The starting design is an antibody Fv that sits across a mostly helical surface of a DUF982 domain-containing protein from Phnomibacter. Nothing here comes from a binding measurement: every structure and effect is predicted.

Target sequence: MRNFTPEDLIAFHYNESSLTDTVAIAEALESSWPLQEKYRVIQDAARSLDRAKTAPRRQSVEAILAYGMAEIDTPTME

Starting design: VH: EVQLEQSGAELMKPGASVKISCKATGYTITRSYMEWIKQRPGHSLEWIGEIAPSSGSTYYNEKVKGKVTFTADASSNTAYMQLSSLTSEDSAVYYCARGLNPFGYWGQGTTLTVSS VL: DIELTQSPATLSVTPGDSVSLSCRASQSVSQFLHWYQQKSHESPRLLIKYASLLQSGIPSRFSGSGSGTDFTLSINSVETEDFGVYFCQQGFDKPYTFGGGTKLDIK

Predicted complex (target, then binder):
Amino acid sequence: MRNFTPEDLIAFHYNESSLTDTVAIAEALESSWPLQEKYRVIQDAARSLDRAKTAPRRQSVEAILAYGMAEIDTPTME
Amino acid sequence: EVQLEQSGAELMKPGASVKISCKATGYTITRSYMEWIKQRPGHSLEWIGEIAPSSGSTYYNEKVKGKVTFTADASSNTAYMQLSSLTSEDSAVYYCARGLNPFGYWGQGTTLTVSS
Amino acid sequence: DIELTQSPATLSVTPGDSVSLSCRASQSVSQFLHWYQQKSHESPRLLIKYASLLQSGIPSRFSGSGSGTDFTLSINSVETEDFGVYFCQQGFDKPYTFGGGTKLDIK
Repeated sequence: MRNFTPEDLIAFHYNESSLTDTVAIAEALESSWPLQEKYRVIQDAARSLDRAKTAPRRQSVEAILAYGMAEIDTPTME
Repeated sequence: EVQLEQSGAELMKPGASVKISCKATGYTITRSYMEWIKQRPGHSLEWIGEIAPSSGSTYYNEKVKGKVTFTADASSNTAYMQLSSLTSEDSAVYYCARGLNPFGYWGQGTTLTVSS
Repeated sequence: DIELTQSPATLSVTPGDSVSLSCRASQSVSQFLHWYQQKSHESPRLLIKYASLLQSGIPSRFSGSGSGTDFTLSINSVETEDFGVYFCQQGFDKPYTFGGGTKLDIK
């Protein structure tokens, strides 16, 4: 239960996680300040992308990748 | 056990300022966000915003920008909300709550009455 | 802002009845939909988190379902202590918002 990747938190944000992962992440968010901070970064980034783009999620991801966003690099805070 | 204890009811005049406190026990406030929620009589709950006590970083609902200020004091394990330039529209019960979301622990509420 | 619409506004039932309360979001909130109970003169209490996860200490007669925009809180065999107001809250995007509430009354 201790190390969730940015990809795990993104999947959680969009309800794309397994039930097991959803429960584990929900519990970890209640007790882990570092994870809360990481998730808030992801929440804020997703909000910014939605406000800047009205295109379907896939097109937004493709546009980000075309400009070299860090989503495809080694994980850092999002 | 986690508890949030808020300061007592306030009766204030228009134009004044008030500071509501929220003292936490059972956890350290720098390990979570502190949320503030307003409830006017006959209305639903309204999220005012939040503070991260570890850094002092705040986020305010646009509807209350310029009206409220959040602070926190790690040494006393207490969060504060100050409301300024009070009007009758500020009369409400104010809650503090712990959590990212959902809000799992709530204070008992502080009733603010603003009357001329 | 994401609006949450709760229906019905008031629901009158007899203890022992089973009920469902609706919450509809103006846009997807994923699974970030939480349910609270507020009794007269009390703070809200968290019942269901992330649409369907029961909060610790909450009786199993409460359950939640849904994702995206349509959510339901169900109470199987209502008890007298269940009367009060129920709120949904989305935590998907700031500002976080609450529904208008459903009042559960004794018939």

Antibody residues carry HC for heavy chain or LC for light chain, and unprefixed residues belong to the target. Numbering is sequential along each chain and follows no antibody scheme.

HC Y33, HC E50 and HC L100 gather around the target's R40. The first two light-chain loops cover F12 to N15, V23 and A26, while the third meets H13, R40, Q43, D44 and R47. Each mutant is compared with the parent sequence, meaning the best design so far.

## HC Y33P

Problem: HC Y33, in CDR-H1, rests against the target's W33 and R40. What happens with proline in its place?

Solution: The change is computed to be strongly unfavorable, and no reliable pose emerges. Proline removes the aromatic surface and may also distort the loop.

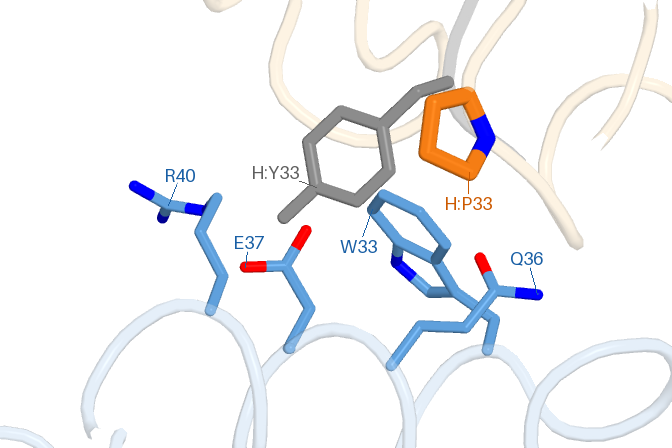
HC Y33P is shown near W33, Q36, E37 and R40, with the old side chain gray, the new one orange and target residues blue. Each close-up shows one of several predicted models, with close polar atoms joined by dashes; the text goes by what most predictions agree on, which may be fewer bonds.

## HC S32D

Problem: Neighboring HC S32 only grazes W33 and Q36. How does aspartate fare here?

Solution: This mutant is computed to be very unfavorable. Its contacts stay equally faint and do not explain the result, though partly burying a charge could be costly.

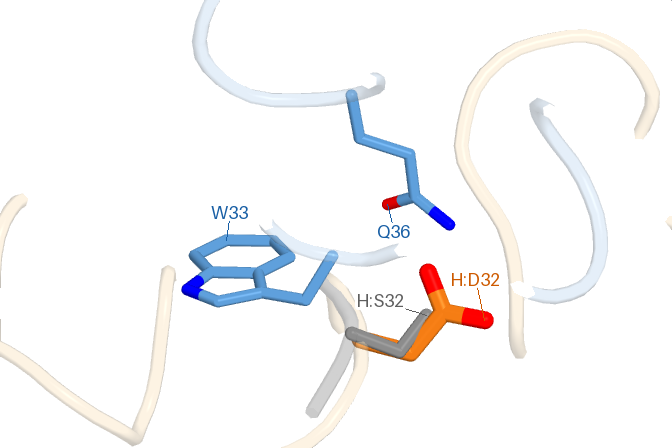
HC S32D is shown beside W33 and Q36.

## HC T30P

Problem: HC T30 has only slight contact with W33. What does proline do at this position?

Solution: Its effect is computed to be strongly unfavorable. The antibody can no longer be placed with confidence, perhaps because proline restricts the backbone of CDR-H1.

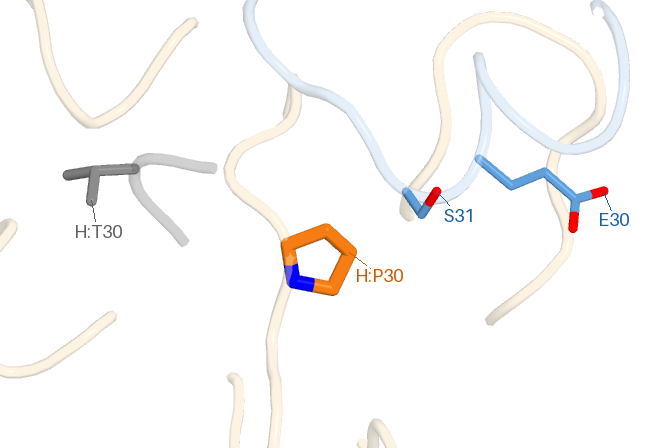
HC T30P is overlaid on the parent pose near the target's E30 and S31.

## LC D93G

Problem: LC D93, in CDR-L3, lies against R47 and forms a salt bridge with it. What follows when glycine removes the side chain?

Solution: The change is computed to be favorable and enters the parent sequence. Glycine only brushes Q43 and R47, and HC Y59 loses its hydrogen bond to R47. However, LC I2 now packs against R47 and LC Q27 hydrogen-bonds to D50. The extra room or flexibility may let these neighbors approach.

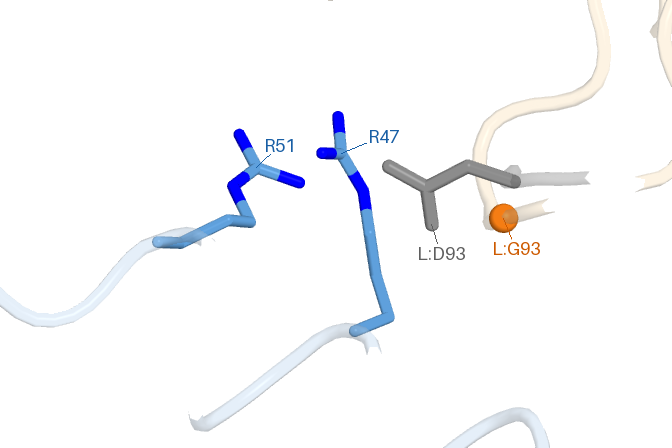
LC D93G is shown with R47 and R51.

## LC Q31F

Problem: LC Q31, in CDR-L1, hydrogen-bonds to the backbone of F12 and N15 and leans on N15. How does phenylalanine compare?

Solution: It is computed to be unfavorable. The pose shifts, with the ring against S18, L19 and T22. This side chain cannot form glutamine's hydrogen bonds, which probably help position the loop.

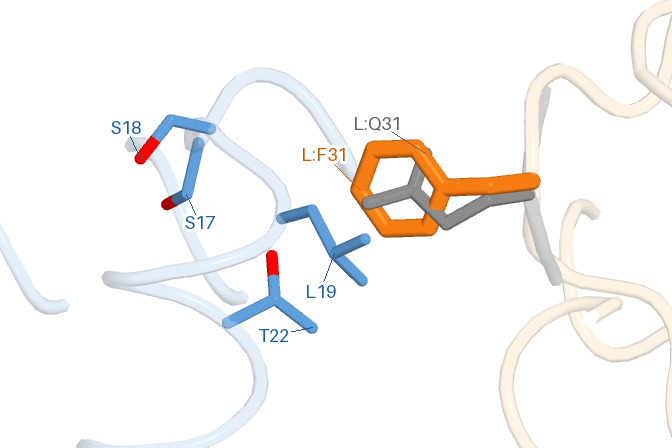
LC Q31F is shown near S18, L19 and T22, with the parent overlaid on the new pose.

## HC R31K and LC Q31F

Problem: HC R31 lightly touches W33 and Q36. What if it becomes lysine while LC Q31, the partner of F12 and N15, again becomes phenylalanine?

Solution: The pair is computed to be strongly unfavorable. In an altered pose, lysine packs against W33 and phenylalanine again meets S18, L19 and T22. The missing backbone bonds probably contribute, and lysine offers no rescue in this setting.

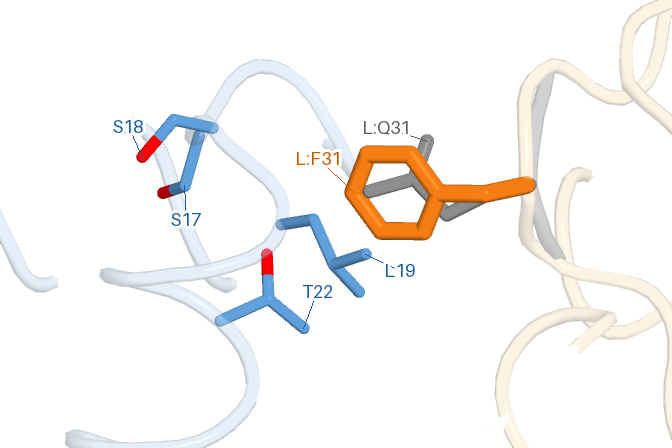
LC Q31F appears beside S17, S18, L19 and T22, with the parent overlaid on this mutant's pose.

## LC P95E

Problem: LC P95 skims R47 and R51. What does glutamate bring near these arginines?

Solution: The result is computed to be very unfavorable. Glutamate hardly reaches R47 and forms no salt bridge. LC K94 trades its backbone hydrogen bond to R47 for packing, while LC I2 loses R47 and LC Q27 loses D50. Proline probably holds CDR-L3 in a shape that supports those contacts.

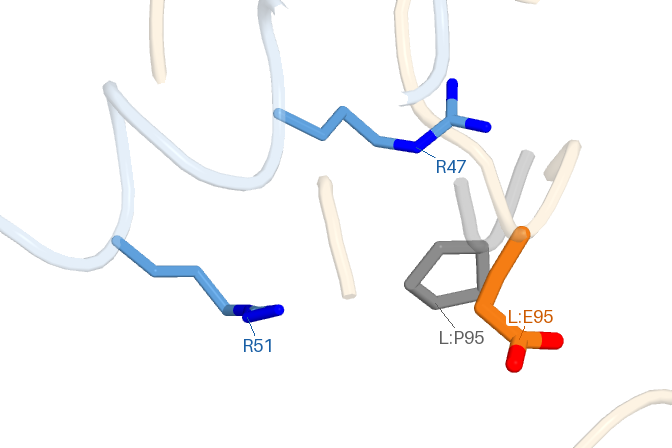
LC P95E is shown with R47 and R51.

## LC F32P

Problem: The ring of LC F32 nestles against F12, H13 and Y39. How does proline perform there?

Solution: This change is computed to be strongly unfavorable, leaving no dependable pose. Proline likely covers the aromatic patch poorly and may bend CDR-L1.

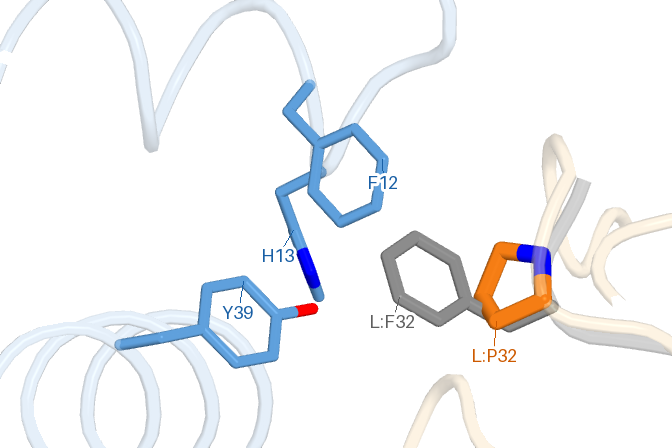
LC F32P is overlaid on the parent pose beside F12, H13 and Y39.

## HC R98P and HC L100N

Problem: In CDR-H3, HC R98 grazes E30, and HC L100 packs against L29 and Q36. What comes of proline and asparagine, respectively?

Solution: Together they are computed to be very unfavorable. Proline makes no lasting target contact, and asparagine only brushes L29 and Q36. Lost hydrophobic packing, an altered backbone or both could be responsible.

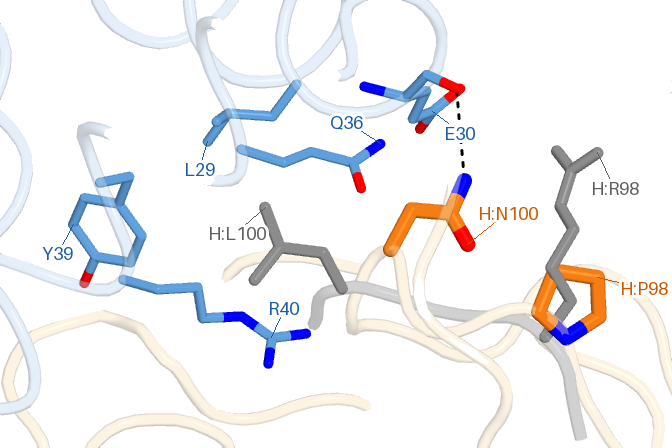
HC R98P and HC L100N are shown with L29, E30, Q36, Y39 and R40.

## HC E35L

Problem: In the parent sequence, HC E35 forms a salt bridge with R40. What is the effect of leucine?

Solution: Leucine is computed to be strongly unfavorable. It has no consistent target contact, and LC I2 loses its packing on R47. Removing a countercharge probably makes R40 harder to bury.

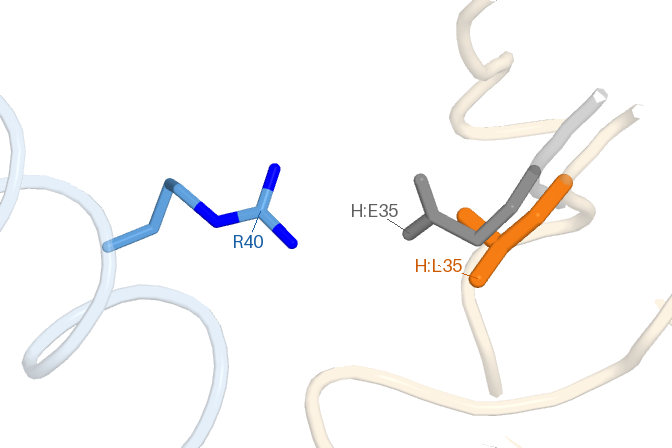
HC E35L is shown with R40.

## HC R31K and LC F32I

Problem: HC R31 skims W33 and Q36, while LC F32 contacts F12, H13 and Y39. How do lysine at the first and isoleucine at the second fare?

Solution: The combination is computed to be favorable, and both changes join the parent sequence. Lysine keeps the same faint contacts, and isoleucine packs against H13 alone. These contacts do not explain the gain, and neither change can take sole credit.

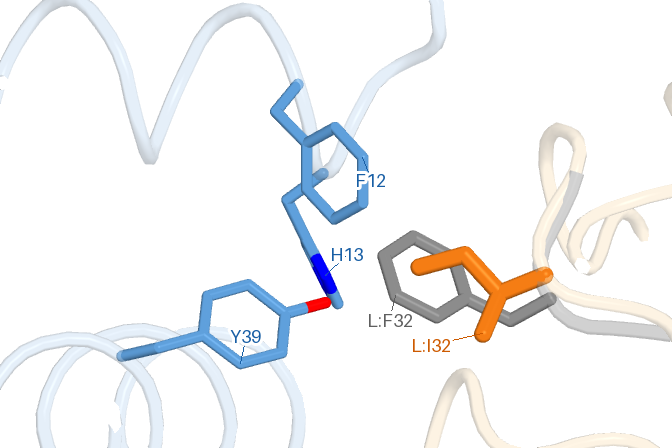
LC F32I is shown with F12, H13 and Y39.

## LC I32W and LC Y50D

Problem: LC I32 rests on H13, and LC Y50, in CDR-L2, on F12 and A26. What if they become tryptophan and aspartate?

Solution: This mutant is computed to be strongly unfavorable, and its pose is uncertain. Tryptophan may crowd the site, while aspartate puts a charge by a nonpolar patch; their effects cannot be separated.

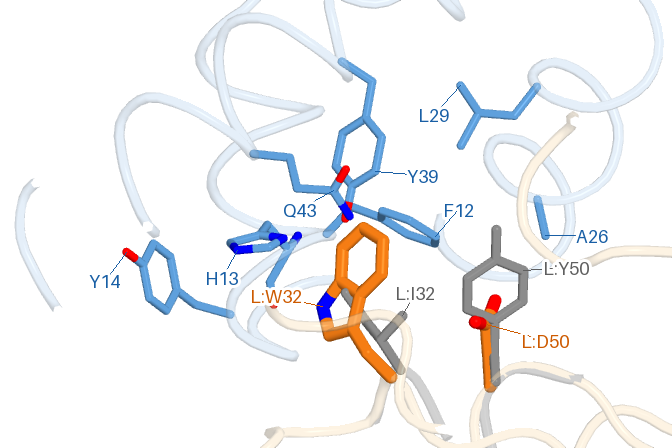
LC I32W and LC Y50D are overlaid on the parent pose near F12, H13, A26 and Y39.

## HC E50T

Problem: HC E50, in CDR-H2, makes a salt bridge to R40. How does threonine compare?

Solution: The swap is computed to be very unfavorable, with no trustworthy pose. Threonine is shorter and neutral, which suggests that R40 needs a negative charge within reach here.

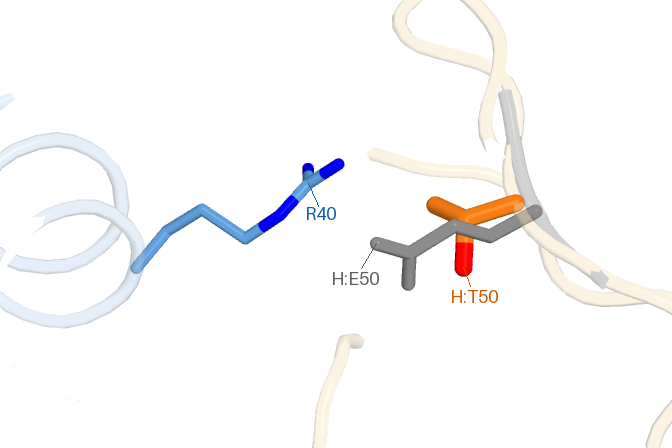
HC E50T is overlaid on the parent pose beside R40.

## LC F92Y and LC K94L

Problem: LC F92 lies against H13 and Y14. LC K94 packs against R40 despite their like charges, forms a salt bridge with D44, and hydrogen-bonds through its backbone to R47 and R51. What do tyrosine and leucine, respectively, do?

Solution: They are computed to be unfavorable as a pair. Tyrosine keeps only H13, and leucine packs against R40 and R47. HC A52 gains contact with W33, but LC I2 loses R47, LC Q27 loses D50 and LC Q31 loses its bond to N15. The lost polar contacts may outweigh any relief of repulsion.

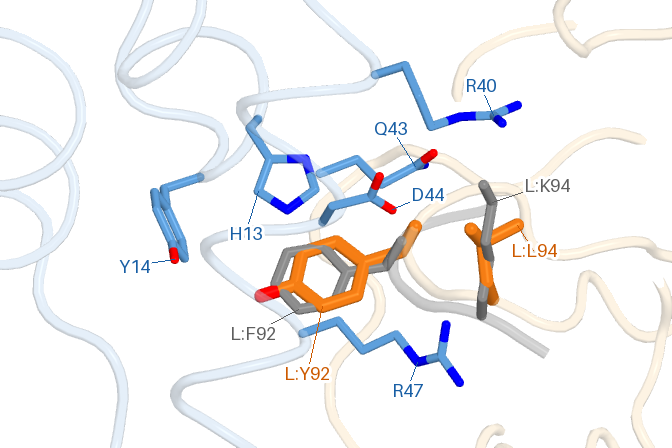
LC F92Y and LC K94L are shown with H13, Y14, R40, D44 and R47.

## LC I32L

Problem: LC I32 packs against H13. What happens with its isomer, leucine?

Solution: The change is computed to be roughly neutral, so the parent sequence keeps isoleucine. Leucine reaches F12 as well as H13, the HC G99 backbone bonds to R40, and HC L100 meets E30. The added contacts bring no clear gain, and either aliphatic shape seems to fit.

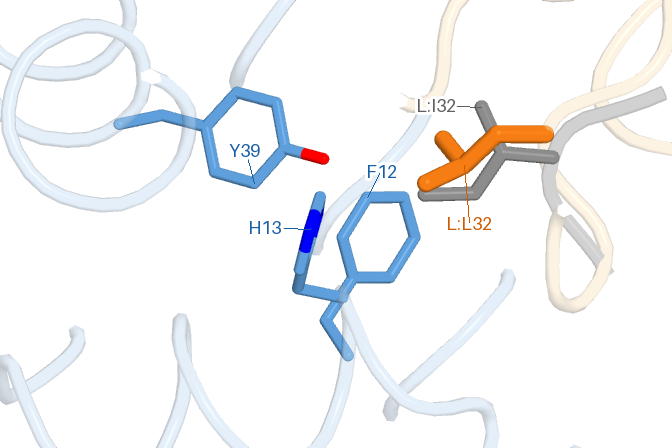
LC I32L is shown with F12, H13 and Y39.

## LC Q31Y and LC K94L

Problem: LC Q31 bonds to the backbone of F12 and N15, and LC K94 engages R40, D44, R47 and R51. How does tyrosine at the first combine with leucine at the second?

Solution: The outcome is computed to be unfavorable. Tyrosine keeps the F12 bond and packs against F12, N15 and T22, while leucine rests on R40 and R47. Elsewhere, HC Y59 gains packing on R47, HC R98 a bond to the E30 backbone and LC F92 a backbone bond to H13, but LC I2 loses R47 and LC S30 loses Y14. Losing the N15 bond and the D44 salt bridge may be decisive, though neither change is tested alone.

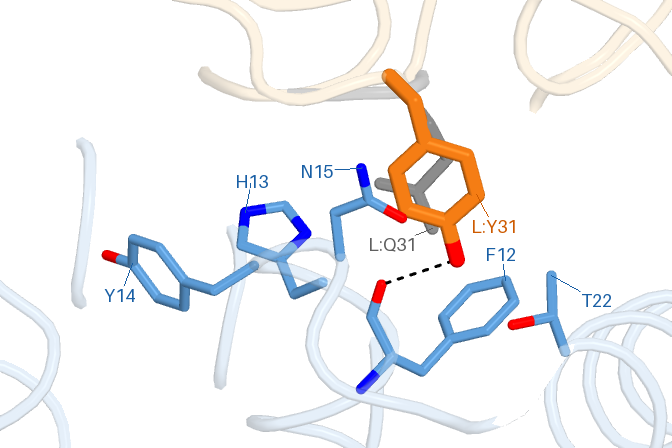
LC Q31Y is shown with F12, N15 and T22.

## HC N101S and LC G91A

Problem: HC N101 grazes Q43, to which the LC G91 backbone hydrogen-bonds. What follows from serine and alanine, respectively?

Solution: The effect is computed to be about neutral, and neither change is kept. Serine has no stable target contact, alanine preserves the Q43 bond, and LC Y96 gains one to R40. The backbone bond apparently tolerates an added methyl group.

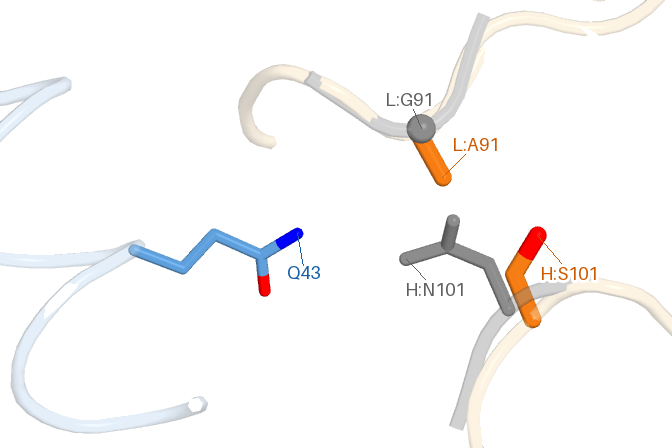
HC N101S and LC G91A are shown with Q43.

## HC P102Y

Problem: HC P102, in CDR-H3, makes no persistent contact with the target. What does tyrosine do there?

Solution: Tyrosine is computed to be favorable and is carried forward. It packs against E30 and hydrogen-bonds to it, while HC L100 gains packing on L29 and a backbone bond to R40. The longer side chain probably bridges a gap, and releasing the proline may help the loop settle.

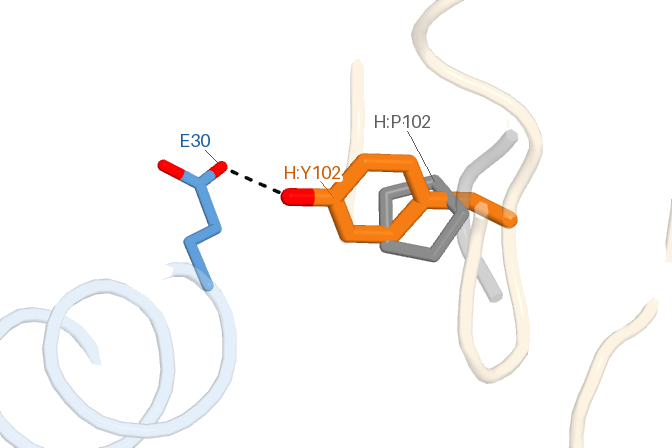
HC P102Y is shown with E30.

## The resulting design

The best design carries HC R31K, HC P102Y, LC F32I and LC D93G. Relative to the start, this set is computed to be strongly favorable, and the interface is predicted with confidence.

Final sequence: VH: EVQLEQSGAELMKPGASVKISCKATGYTITKSYMEWIKQRPGHSLEWIGEIAPSSGSTYYNEKVKGKVTFTADASSNTAYMQLSSLTSEDSAVYYCARGLNYFGYWGQGTTLTVSS VL: DIELTQSPATLSVTPGDSVSLSCRASQSVSQILHWYQQKSHESPRLLIKYASLLQSGIPSRFSGSGSGTDFTLSINSVETEDFGVYFCQQGFGKPYTFGGGTKLDIK

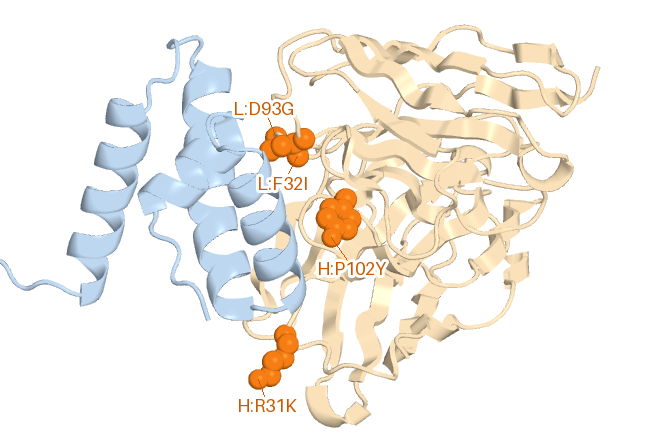
The final complex shows the target in pale blue, the antibody in pale orange and the changed side chains as orange spheres.

## What this target wants

The predictions favor acidic side chains at HC 35 and HC 50 to meet R40, with tyrosine at HC 33 and probably leucine at HC 100 packing nearby. They also favor tyrosine at HC 102 to reach E30.

On the light chain, they favor glutamine at LC 31 for the backbone of F12 and N15, and accept isoleucine or leucine at LC 32 against H13. Near R47, they prefer glycine at LC 93 and proline at LC 95. Tyrosine at LC 50 and a lysine at LC 94 facing D44 also look worth keeping, although that evidence comes from paired changes.

The predictions argue against new prolines in CDR-H1 or CDR-L1, against removing the countercharges of R40, and against adding acids that find no partner. Even positions with little target contact deserve care, since they may shape the loops that carry the interface.